# Nanobody design against a Burkholderiales Asp/Glu racemase

The surface covered by the binder comprised a loop near the target's N-terminus, the ends of two helices and the loops that follow them. It offered a mixture of hydrophobic side chains, acidic groups and exposed backbone. The target was an Asp/Glu racemase from Burkholderiales, possibly a single domain of it, and the binder was a 125-residue nanobody. All complexes were computer models, and all binding outcomes were predicted from them rather than measured.

Target sequence: MLPAPATKDSVFPMPRIALIHALAHSVAPINGAFERDWPQAVRMNLLDDSLSADLAAGGGGLDGAMHERFARLARYAVDTGAEGILFTCSAFGPCIDAVARTHAPMPVLRPNVLGD

Starting nanobody: QVQLQESGGGLVQAGGSLRLSCAASGHSFRYYAMGWFRQAPGKEREFVGAIRRNGRGTSYADSVKDRFTISRDNAKNTVYLEMNNLKPEDTAVYYCAAPDRPGWFSRNPDELDYWGQGTQVTVSS

Predicted complex (target, then binder):
């Protein structure tokens, strides 16, 4: 779950959220949704637009190199101060879940967590 | 679970300086904001200041702003409070505190989950 909104007694009202994209055309609509629904979040956008192409070129399978790649992306976001991560491409679920386990209790989410 | 232990308190003359430490034990220290409260005799605990998990953001009570500095060393799981230009009204038991919620901190002591045992600071005139 994303970090909860600030209360009246909170001393750090603007969390940094890393948005990690596999497709360039995901950037604008995801940021638009944050501007509408959570404008207090300081957004960091990180795009690796070779992720989807590399998955397709490899036949759609998620291998150890791809898992390590997601681990590196998450480490970078954490090291710059992210208080939560949203990966915006659902095709990499297992990689995202592994990152989420590694960085608990910090939220690491994928797009379908909000939908049933 | 996080366990917190303050040290570095003592007696100091007005105008002097003192540095407090808060050693934390816990595997997730680097994900939590940390902060300091103090309690003078007969008073409630009051917020002194807090620091973000990455050390790049601080918040201070107005009464200590520009005199106190909070820093952290995540490699040592330690938070520091450097107190300068101390005044008799700074006399209190100083507590290190943390929430059980990453990236967040509250000036309301009732909303924090982990507390040290406190260290006494006494400022003589």
């Amino acid at each position: 779950m994303l970090p909860a909104p600030a209360t009246k007694d909170s001393v750090f009202p603007m969390p940094r959220i890393a948005l990690i994209h596999a497709l360039a055309h995901s950037v604008a609509p995801i940021n638009g949704a944050f501007e509408r629904d959570w404008p207090q979040a300081v957004r960091m956008n990180l795009l690796d637009d070779s992720l989807s192409a590399d998955l397709a070129a490899g036949g759609g399978g998620l291998d150890g190199a791809m898992h390590e790649r997601f681990a590196r992306l998450a480490r970078y976001a954490v090291d710059t101060g992210a208080e939560g991560i949203l990966f915006t491409c659902s095709a990499f679920g297992p990689c995202i879940d592994a990152v989420a386990r590694t960085h608990a209790p910090m939220p690491v989410l994928r797009p379908n967590v909000l939908g049933d | 679970q996080v366990q917190l232990q303050e040290s570095g308190g003592g007696l100091v003359q007005a105008g002097g300086s003192l540095r407090l430490s808060c050693a934390a034990s816990g595997h997730s220290f680097r994900y939590y904001a940390m902060g300091w409260f103090r309690q003078a005799p007969g008073k409630e605990r009051e917020f002194v200041g807090a620091i973000r998990r990455n050390g790049r953001g601080t918040s201070y009570a107005d009464s200590v702003k520009d005199r106190f500095t909070i820093s952290r060393d995540n490699a040592k799981n330690t938070v520091y409070l450097e107190m300068n230009n101390l005044k008799p009204e700074d006399t209190a038991v100083y507590y290190c505190a943390a929430p059980d919620r990453p990236g967040w901190f509250s000036r309301n002591p009732d909303e924090l989950d982990y507390w040290g045992q406190g260290t006494q600071v006494t400022v003589s005139s």

Residues are numbered sequentially along each chain, not by an antibody scheme. Each round made a replacement in the template, meaning the best design up to that point, and was judged against it.

## Round 1: Asn54→Ser

Asn54→Ser in CDR2 was predicted to improve binding, and the variant became the template. The starting design had no reliable placement on the target, so there were no earlier contacts to compare. The smaller serine only grazed target Gly81, too little to explain the gain.

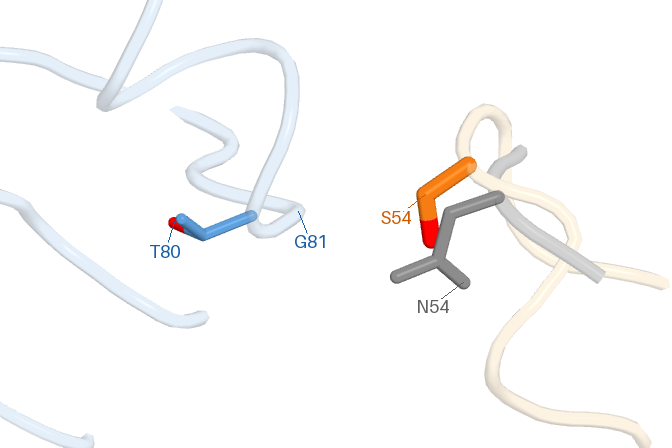
Asn54→Ser near target Thr80 and Gly81, with the old side chain in gray, the new one in orange and target residues in blue. Only one of the repeated predictions is pictured each time, with dashes for its possible hydrogen bonds; the text goes by what most predictions agree on, which may be fewer bonds.

## Round 2: Tyr31→Pro

With Tyr31→Pro in CDR1, predicted binding was reduced. The tyrosine had hydrogen-bonded to target His103 and rested against His103, Pro105 and Met106. Proline has neither the broad aromatic face nor the hydroxyl, which may be why the variant could not be docked with confidence. Tyr31 stayed.

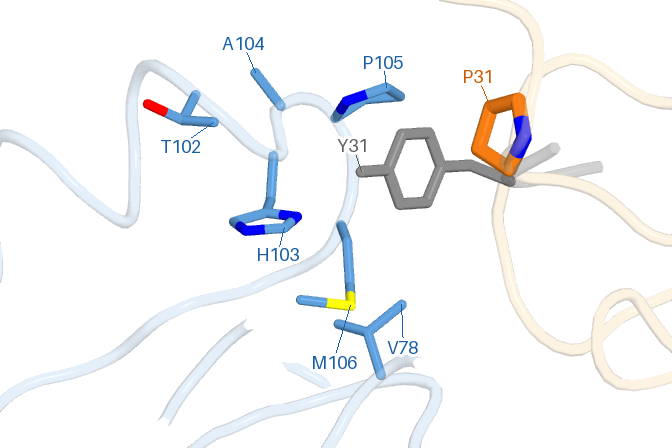
Tyr31→Pro beside target His103, Pro105 and Met106.

## Round 3: Tyr31→Asn

Tyr31→Asn was predicted to weaken binding and was dropped. No dependable complex emerged. Asparagine can form hydrogen bonds, but it is probably too short and polar to cover target His103, Pro105 and Met106 as the tyrosine did.

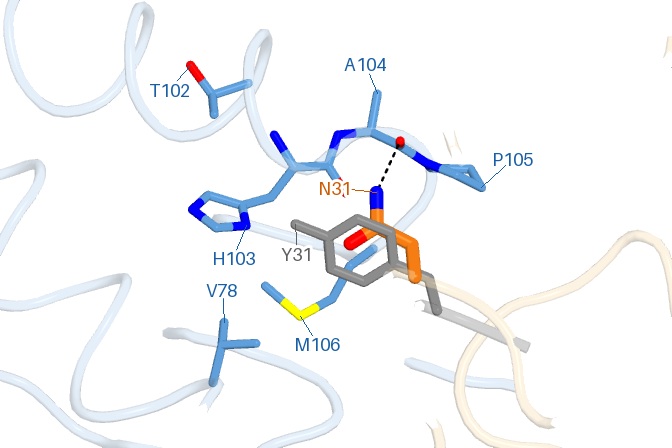
Tyr31→Asn with the target stretch from Thr102 to Met106.

## Round 4: Ala50→Met

The Ala50→Met variant, altered in CDR2, was predicted to bind far worse. Alanine's methyl group had sat against target Phe12, whereas the methionine design had no trustworthy placement. The longer side chain likely occupied space that the phenyl ring needed, so alanine was retained.

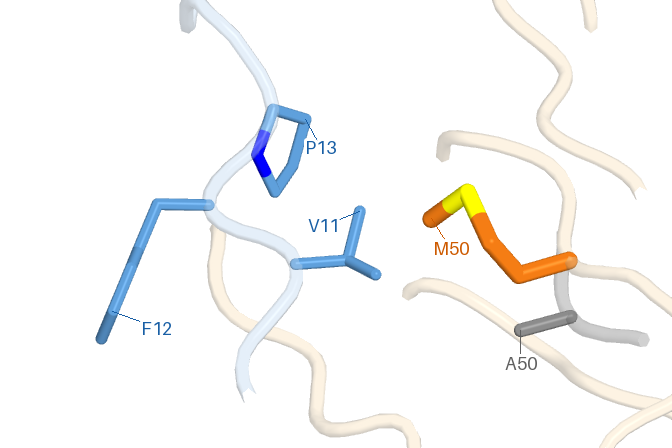
Ala50→Met near target Val11, Phe12 and Pro13.

## Round 5: Ser59→Arg

Ser59→Arg in CDR2 was predicted to strengthen binding and was carried forward. Serine had reached only target Val11, while arginine lay against both Val11 and Phe12, plausibly using the hydrocarbon part of its long side chain.

CDR3 contacts shifted too. Binder Ser106 and Arg107 gained hydrogen bonds to the backbone of target Asp9, and Arg107 packed against that residue instead of Val11. Binder Trp104 lost its packing against target Ser10, and Phe105 its backbone hydrogen bond to it. The benefit may therefore have extended beyond position 59 itself.

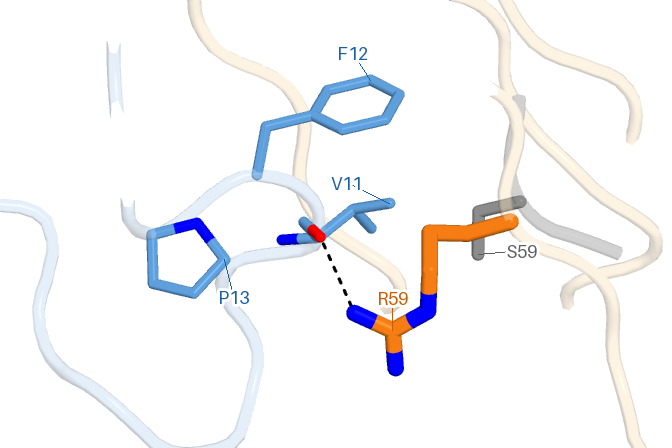
Ser59→Arg alongside target Val11, Phe12 and Pro13.

## Round 6: Arg53→Ser

Arg53→Ser in CDR2 left predicted binding essentially unchanged, and the template stood. Arginine had hydrogen-bonded to the backbone of target Val78 and Ala82 and leaned on Glu83, while serine merely brushed Glu83. Binder Ser106 also lost its bond to target Asp9. A new salt bridge between binder Arg30 and target Asp79 may have offset these losses.

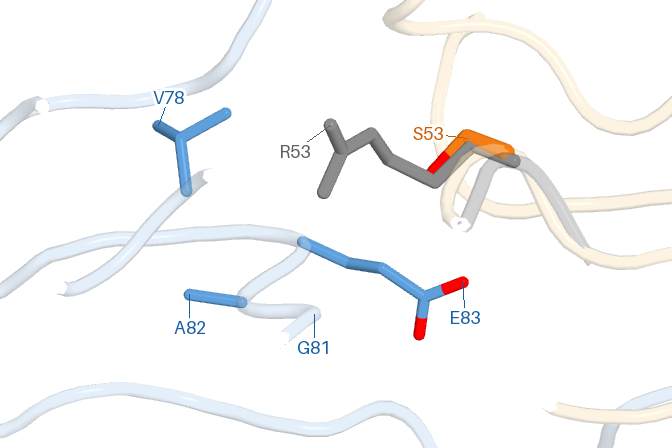
Arg53→Ser among target Val78, Gly81, Ala82 and Glu83.

## Round 7: Pro99→Ala

Pro99→Ala in CDR3 was expected to help binding, and this design took over as the template. Neither residue had a consistent contact with the target. Elsewhere, binder Pro102 gained packing against target Met106. Binder Arg107 exchanged packing on target Asp9 for packing on Val11 and added a hydrogen bond to the Ser10 backbone. Removing proline's backbone constraint may have let CDR3 settle more favorably.

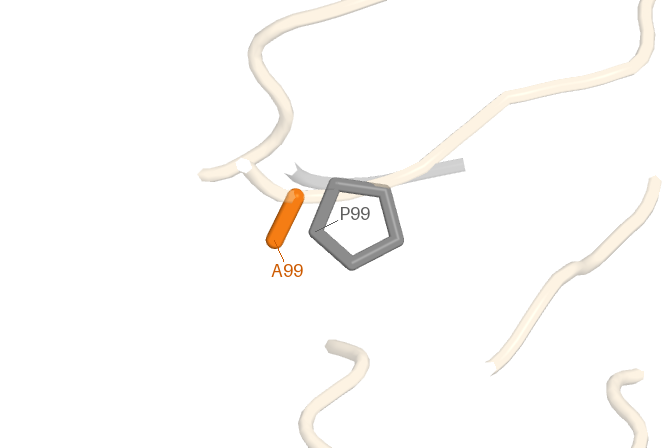
Pro99→Ala, with no target residue close enough to be drawn.

## Round 8: Arg53→Ser

On the template containing Ala99, Arg53→Ser was predicted to make no appreciable difference to binding and was not adopted. The bonds to the backbone of target Val78 and Ala82 again disappeared, and contact with Glu83 became marginal. Binder Arg30 again paired with target Asp79, suggesting that this region could be engaged in more than one way.

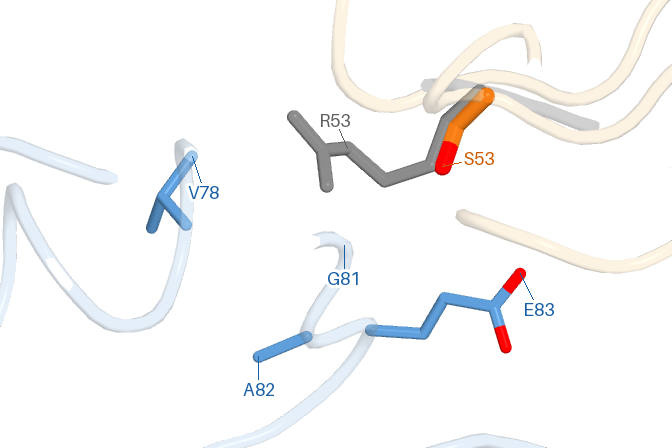
Arg53→Ser with target Val78, Gly81, Ala82 and Glu83.

## Round 9: Tyr31→Ser

Tyr31→Ser was predicted to impair binding severely, so tyrosine remained. The model could not place this variant reliably. Serine retains a hydroxyl but holds it close to the backbone, presumably out of reach of target His103, and has no ring to lay over Pro105 and Met106.

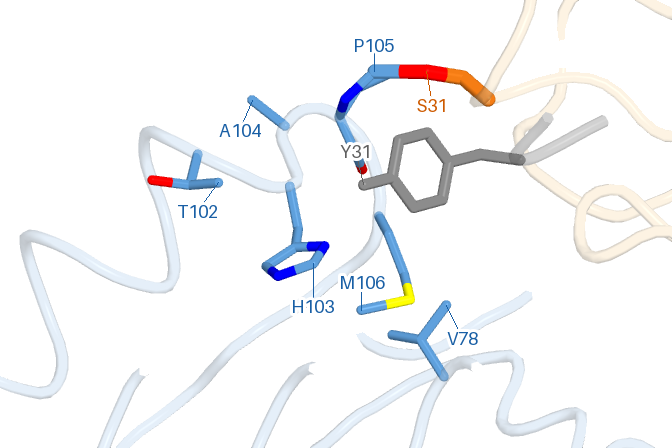
Tyr31→Ser facing target His103, Pro105 and Met106.

## Round 10: Trp104→Gln

Predicted binding was reduced by Trp104→Gln in CDR3, and the template was kept. Tryptophan had hydrogen-bonded to target Ser10, but glutamine made no lasting contact. The rigid indole may have positioned its donor better than a flexible amide could. A new hydrogen bond from binder Glu111 to target Thr7 was apparently insufficient compensation.

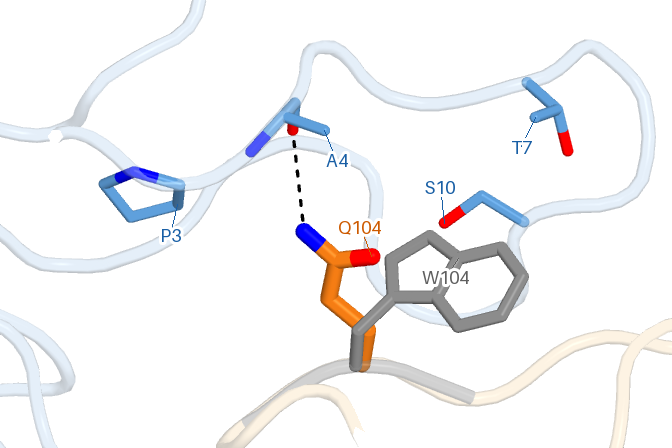
Trp104→Gln near target Pro3, Ala4, Thr7 and Ser10.

## Round 11: Arg56→Trp

Arg56→Trp in CDR2 was expected to hurt binding greatly and was discarded. Arginine had donated a hydrogen bond to the backbone of target Asp79, near the end of a helix. With tryptophan, the binder's placement became uncertain. A long, flexible, positive side chain probably suited this acidic spot better than a bulky ring.

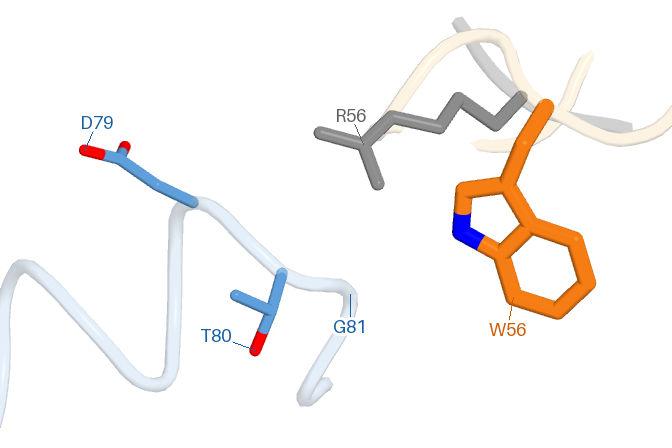
Arg56→Trp beside target Asp79, Thr80 and Gly81.

## Round 12: Arg107→Gly

The design with Arg107→Gly in CDR3 was predicted to bind much worse and went no further. Arginine had paired backbone to backbone with target Asp9, hydrogen-bonded to the Ser10 backbone and packed against Val11. The glycine variant yielded no credible complex. Glycine could in principle preserve backbone pairing, so the missing side chain or a looser CDR3 was the likelier cause.

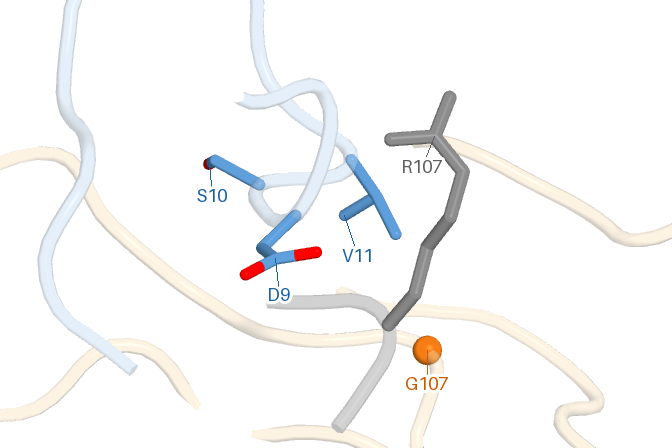
Arg107→Gly next to target Asp9, Ser10 and Val11.

## Round 13: Ile51→Phe

Ile51→Phe in CDR2 was predicted to weaken binding sharply, and isoleucine was kept. Both residues only skimmed target Phe12, so the changes lay elsewhere. Binder Tyr31 lost its packing on target Pro105, binder Arg53 lost its packing on Glu83, and both met Val78 instead. Binder Arg52 lost its hydrogen bond to the backbone of target Met14. This position usually faces into the nanobody, where a larger ring could have displaced the neighboring loops.

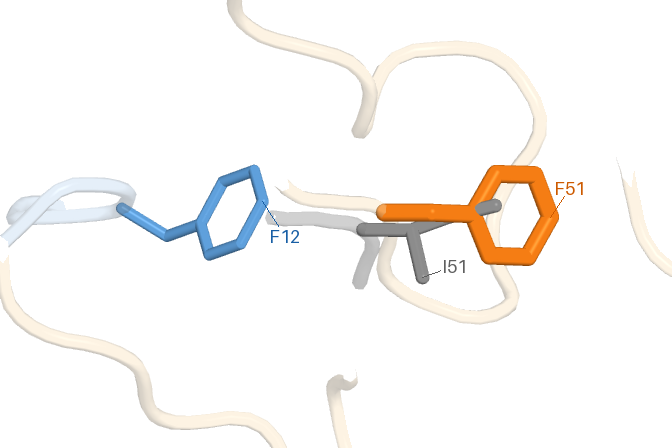
Ile51→Phe with target Phe12.

## Round 14: Gly57→Leu

Gly57→Leu in CDR2 was predicted to impair binding substantially and was set aside. Glycine had scarcely reached target Phe12, whereas leucine packed against Phe12 and Pro13. Binder Arg52 switched its hydrogen bond from the backbone of target Met14 to that of Pro13, and binder Arg53 formed a salt bridge with Glu83. These added contacts did not explain the decline, though CDR2 may have depended on glycine's small size or backbone freedom.

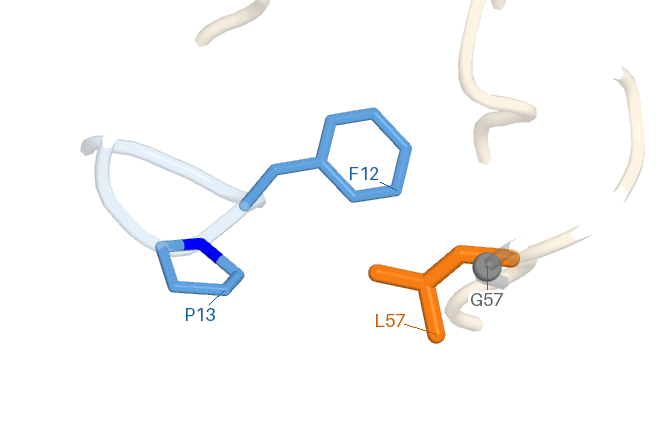
Gly57→Leu beside target Phe12 and Pro13.

## Round 15: Ser106→Arg

With Ser106→Arg in CDR3, predicted binding was greatly reduced, and serine stayed. Serine had lightly touched target Asp9 and Val11. Arginine hydrogen-bonded to Thr7 and packed against Thr7, Asp9 and Ser10, while binder Ser28 gained a bond to the backbone of target Ala104.

However, binder Ala33 and Phe105 both lost their packing against target Phe12, and binder Trp104 lost its bond to Ser10. The new contacts seem to have come at the cost of more valuable ones.

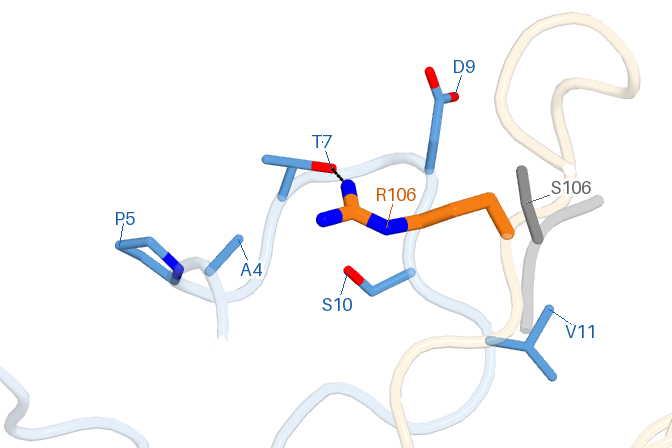
Ser106→Arg near target Thr7, Asp9, Ser10 and Val11.

## Round 16: Arg56→Tyr

Arg56→Tyr was expected to hurt binding badly and was not kept. Arginine's hydrogen bond to the backbone of target Asp79 was lost, and tyrosine formed no persistent contact in its place. As with tryptophan, a neutral aromatic donor appeared unable to substitute for arginine's charge and flexible reach.

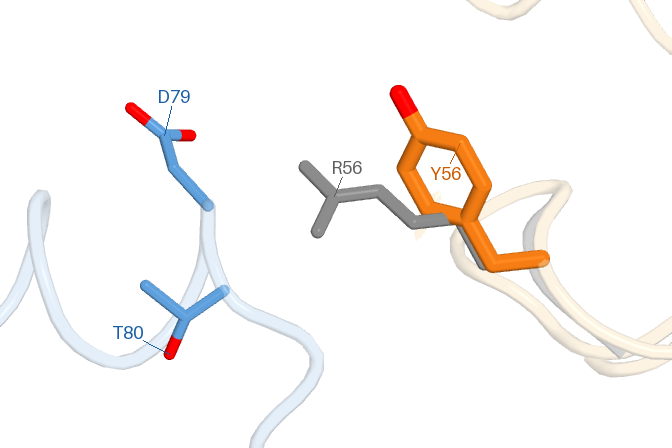
Arg56→Tyr near target Asp79 and Thr80.

## Round 17: Tyr31→Thr

The Tyr31→Thr variant was predicted to bind far worse, leaving the template unchanged. Like the proline, asparagine and serine variants, it lacked a convincing placement. Threonine's hydroxyl and methyl group were probably too compact to reproduce tyrosine's hold on target His103, Pro105 and Met106.

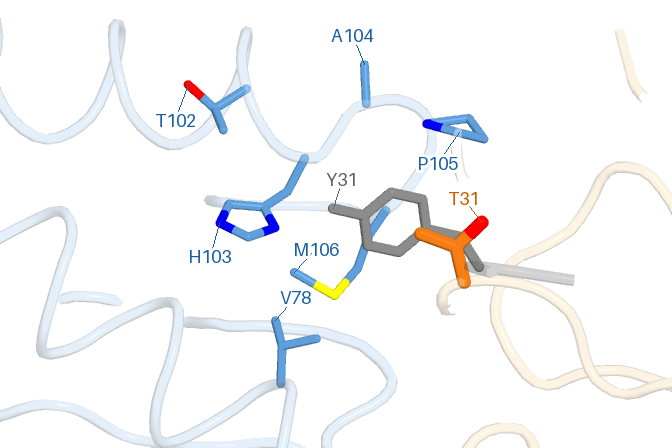
Tyr31→Thr with target His103, Pro105 and Met106.

## The resulting design

The best design overall was the template from round 7, carrying Asn54→Ser + Ser59→Arg + Pro99→Ala. It was predicted to bind far better than the starting nanobody, although confidence in its modeled interface was only moderate.

Final nanobody: QVQLQESGGGLVQAGGSLRLSCAASGHSFRYYAMGWFRQAPGKEREFVGAIRRSGRGTRYADSVKDRFTISRDNAKNTVYLEMNNLKPEDTAVYYCAAADRPGWFSRNPDELDYWGQGTQVTVSS

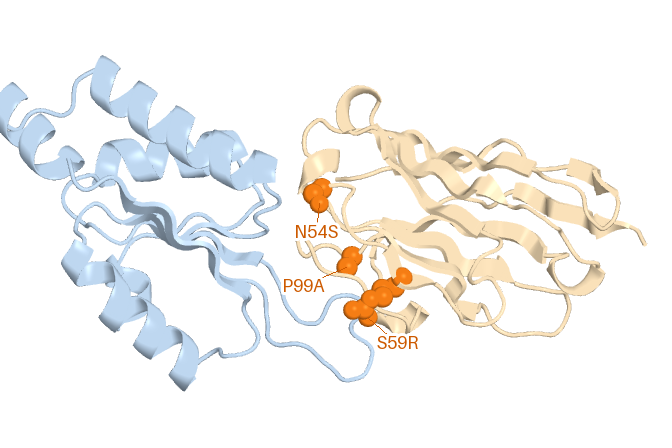
The whole final complex, with the target in pale blue, the binder in pale orange and side chains that differ from the start as orange spheres.

## What the target wanted from a binder

The predictions favored a close fit around target Val11 and Phe12. Binder Ala33, Ala50, Arg52, Arg59 and Phe105 surrounded Phe12, while Phe47, Arg59, Phe105 and Arg107 covered Val11. A small side chain suited position 50, and a long one suited position 59, where arginine also bonded to the Val11 backbone in the final model. Arg107 and Trp104 supplied hydrogen bonds to target Asp9 and Ser10, and both were preferred to their replacements.

At target His103, Pro105 and Met106, the models favored a large aromatic with a hydrogen-bonding tip, as binder Tyr31 provided, although no other aromatic was tried. Near acidic Asp79 they preferred Arg56. Binder Arg52 formed a salt bridge with target Glu83, and binder Glu111 lay near the like-charged Asp9, but neither position was tested. Position 53 accepted arginine or serine, while Ser54 and Ala99 were favored despite little or no direct contact.

The predictions argued against small residues at binder position 31, aromatics at 56, glutamine at 104, glycine at 107 and added bulk at 50, 51, 57 or 106. They favored preserving the existing fit around target Phe12 over adding contacts that disturbed it.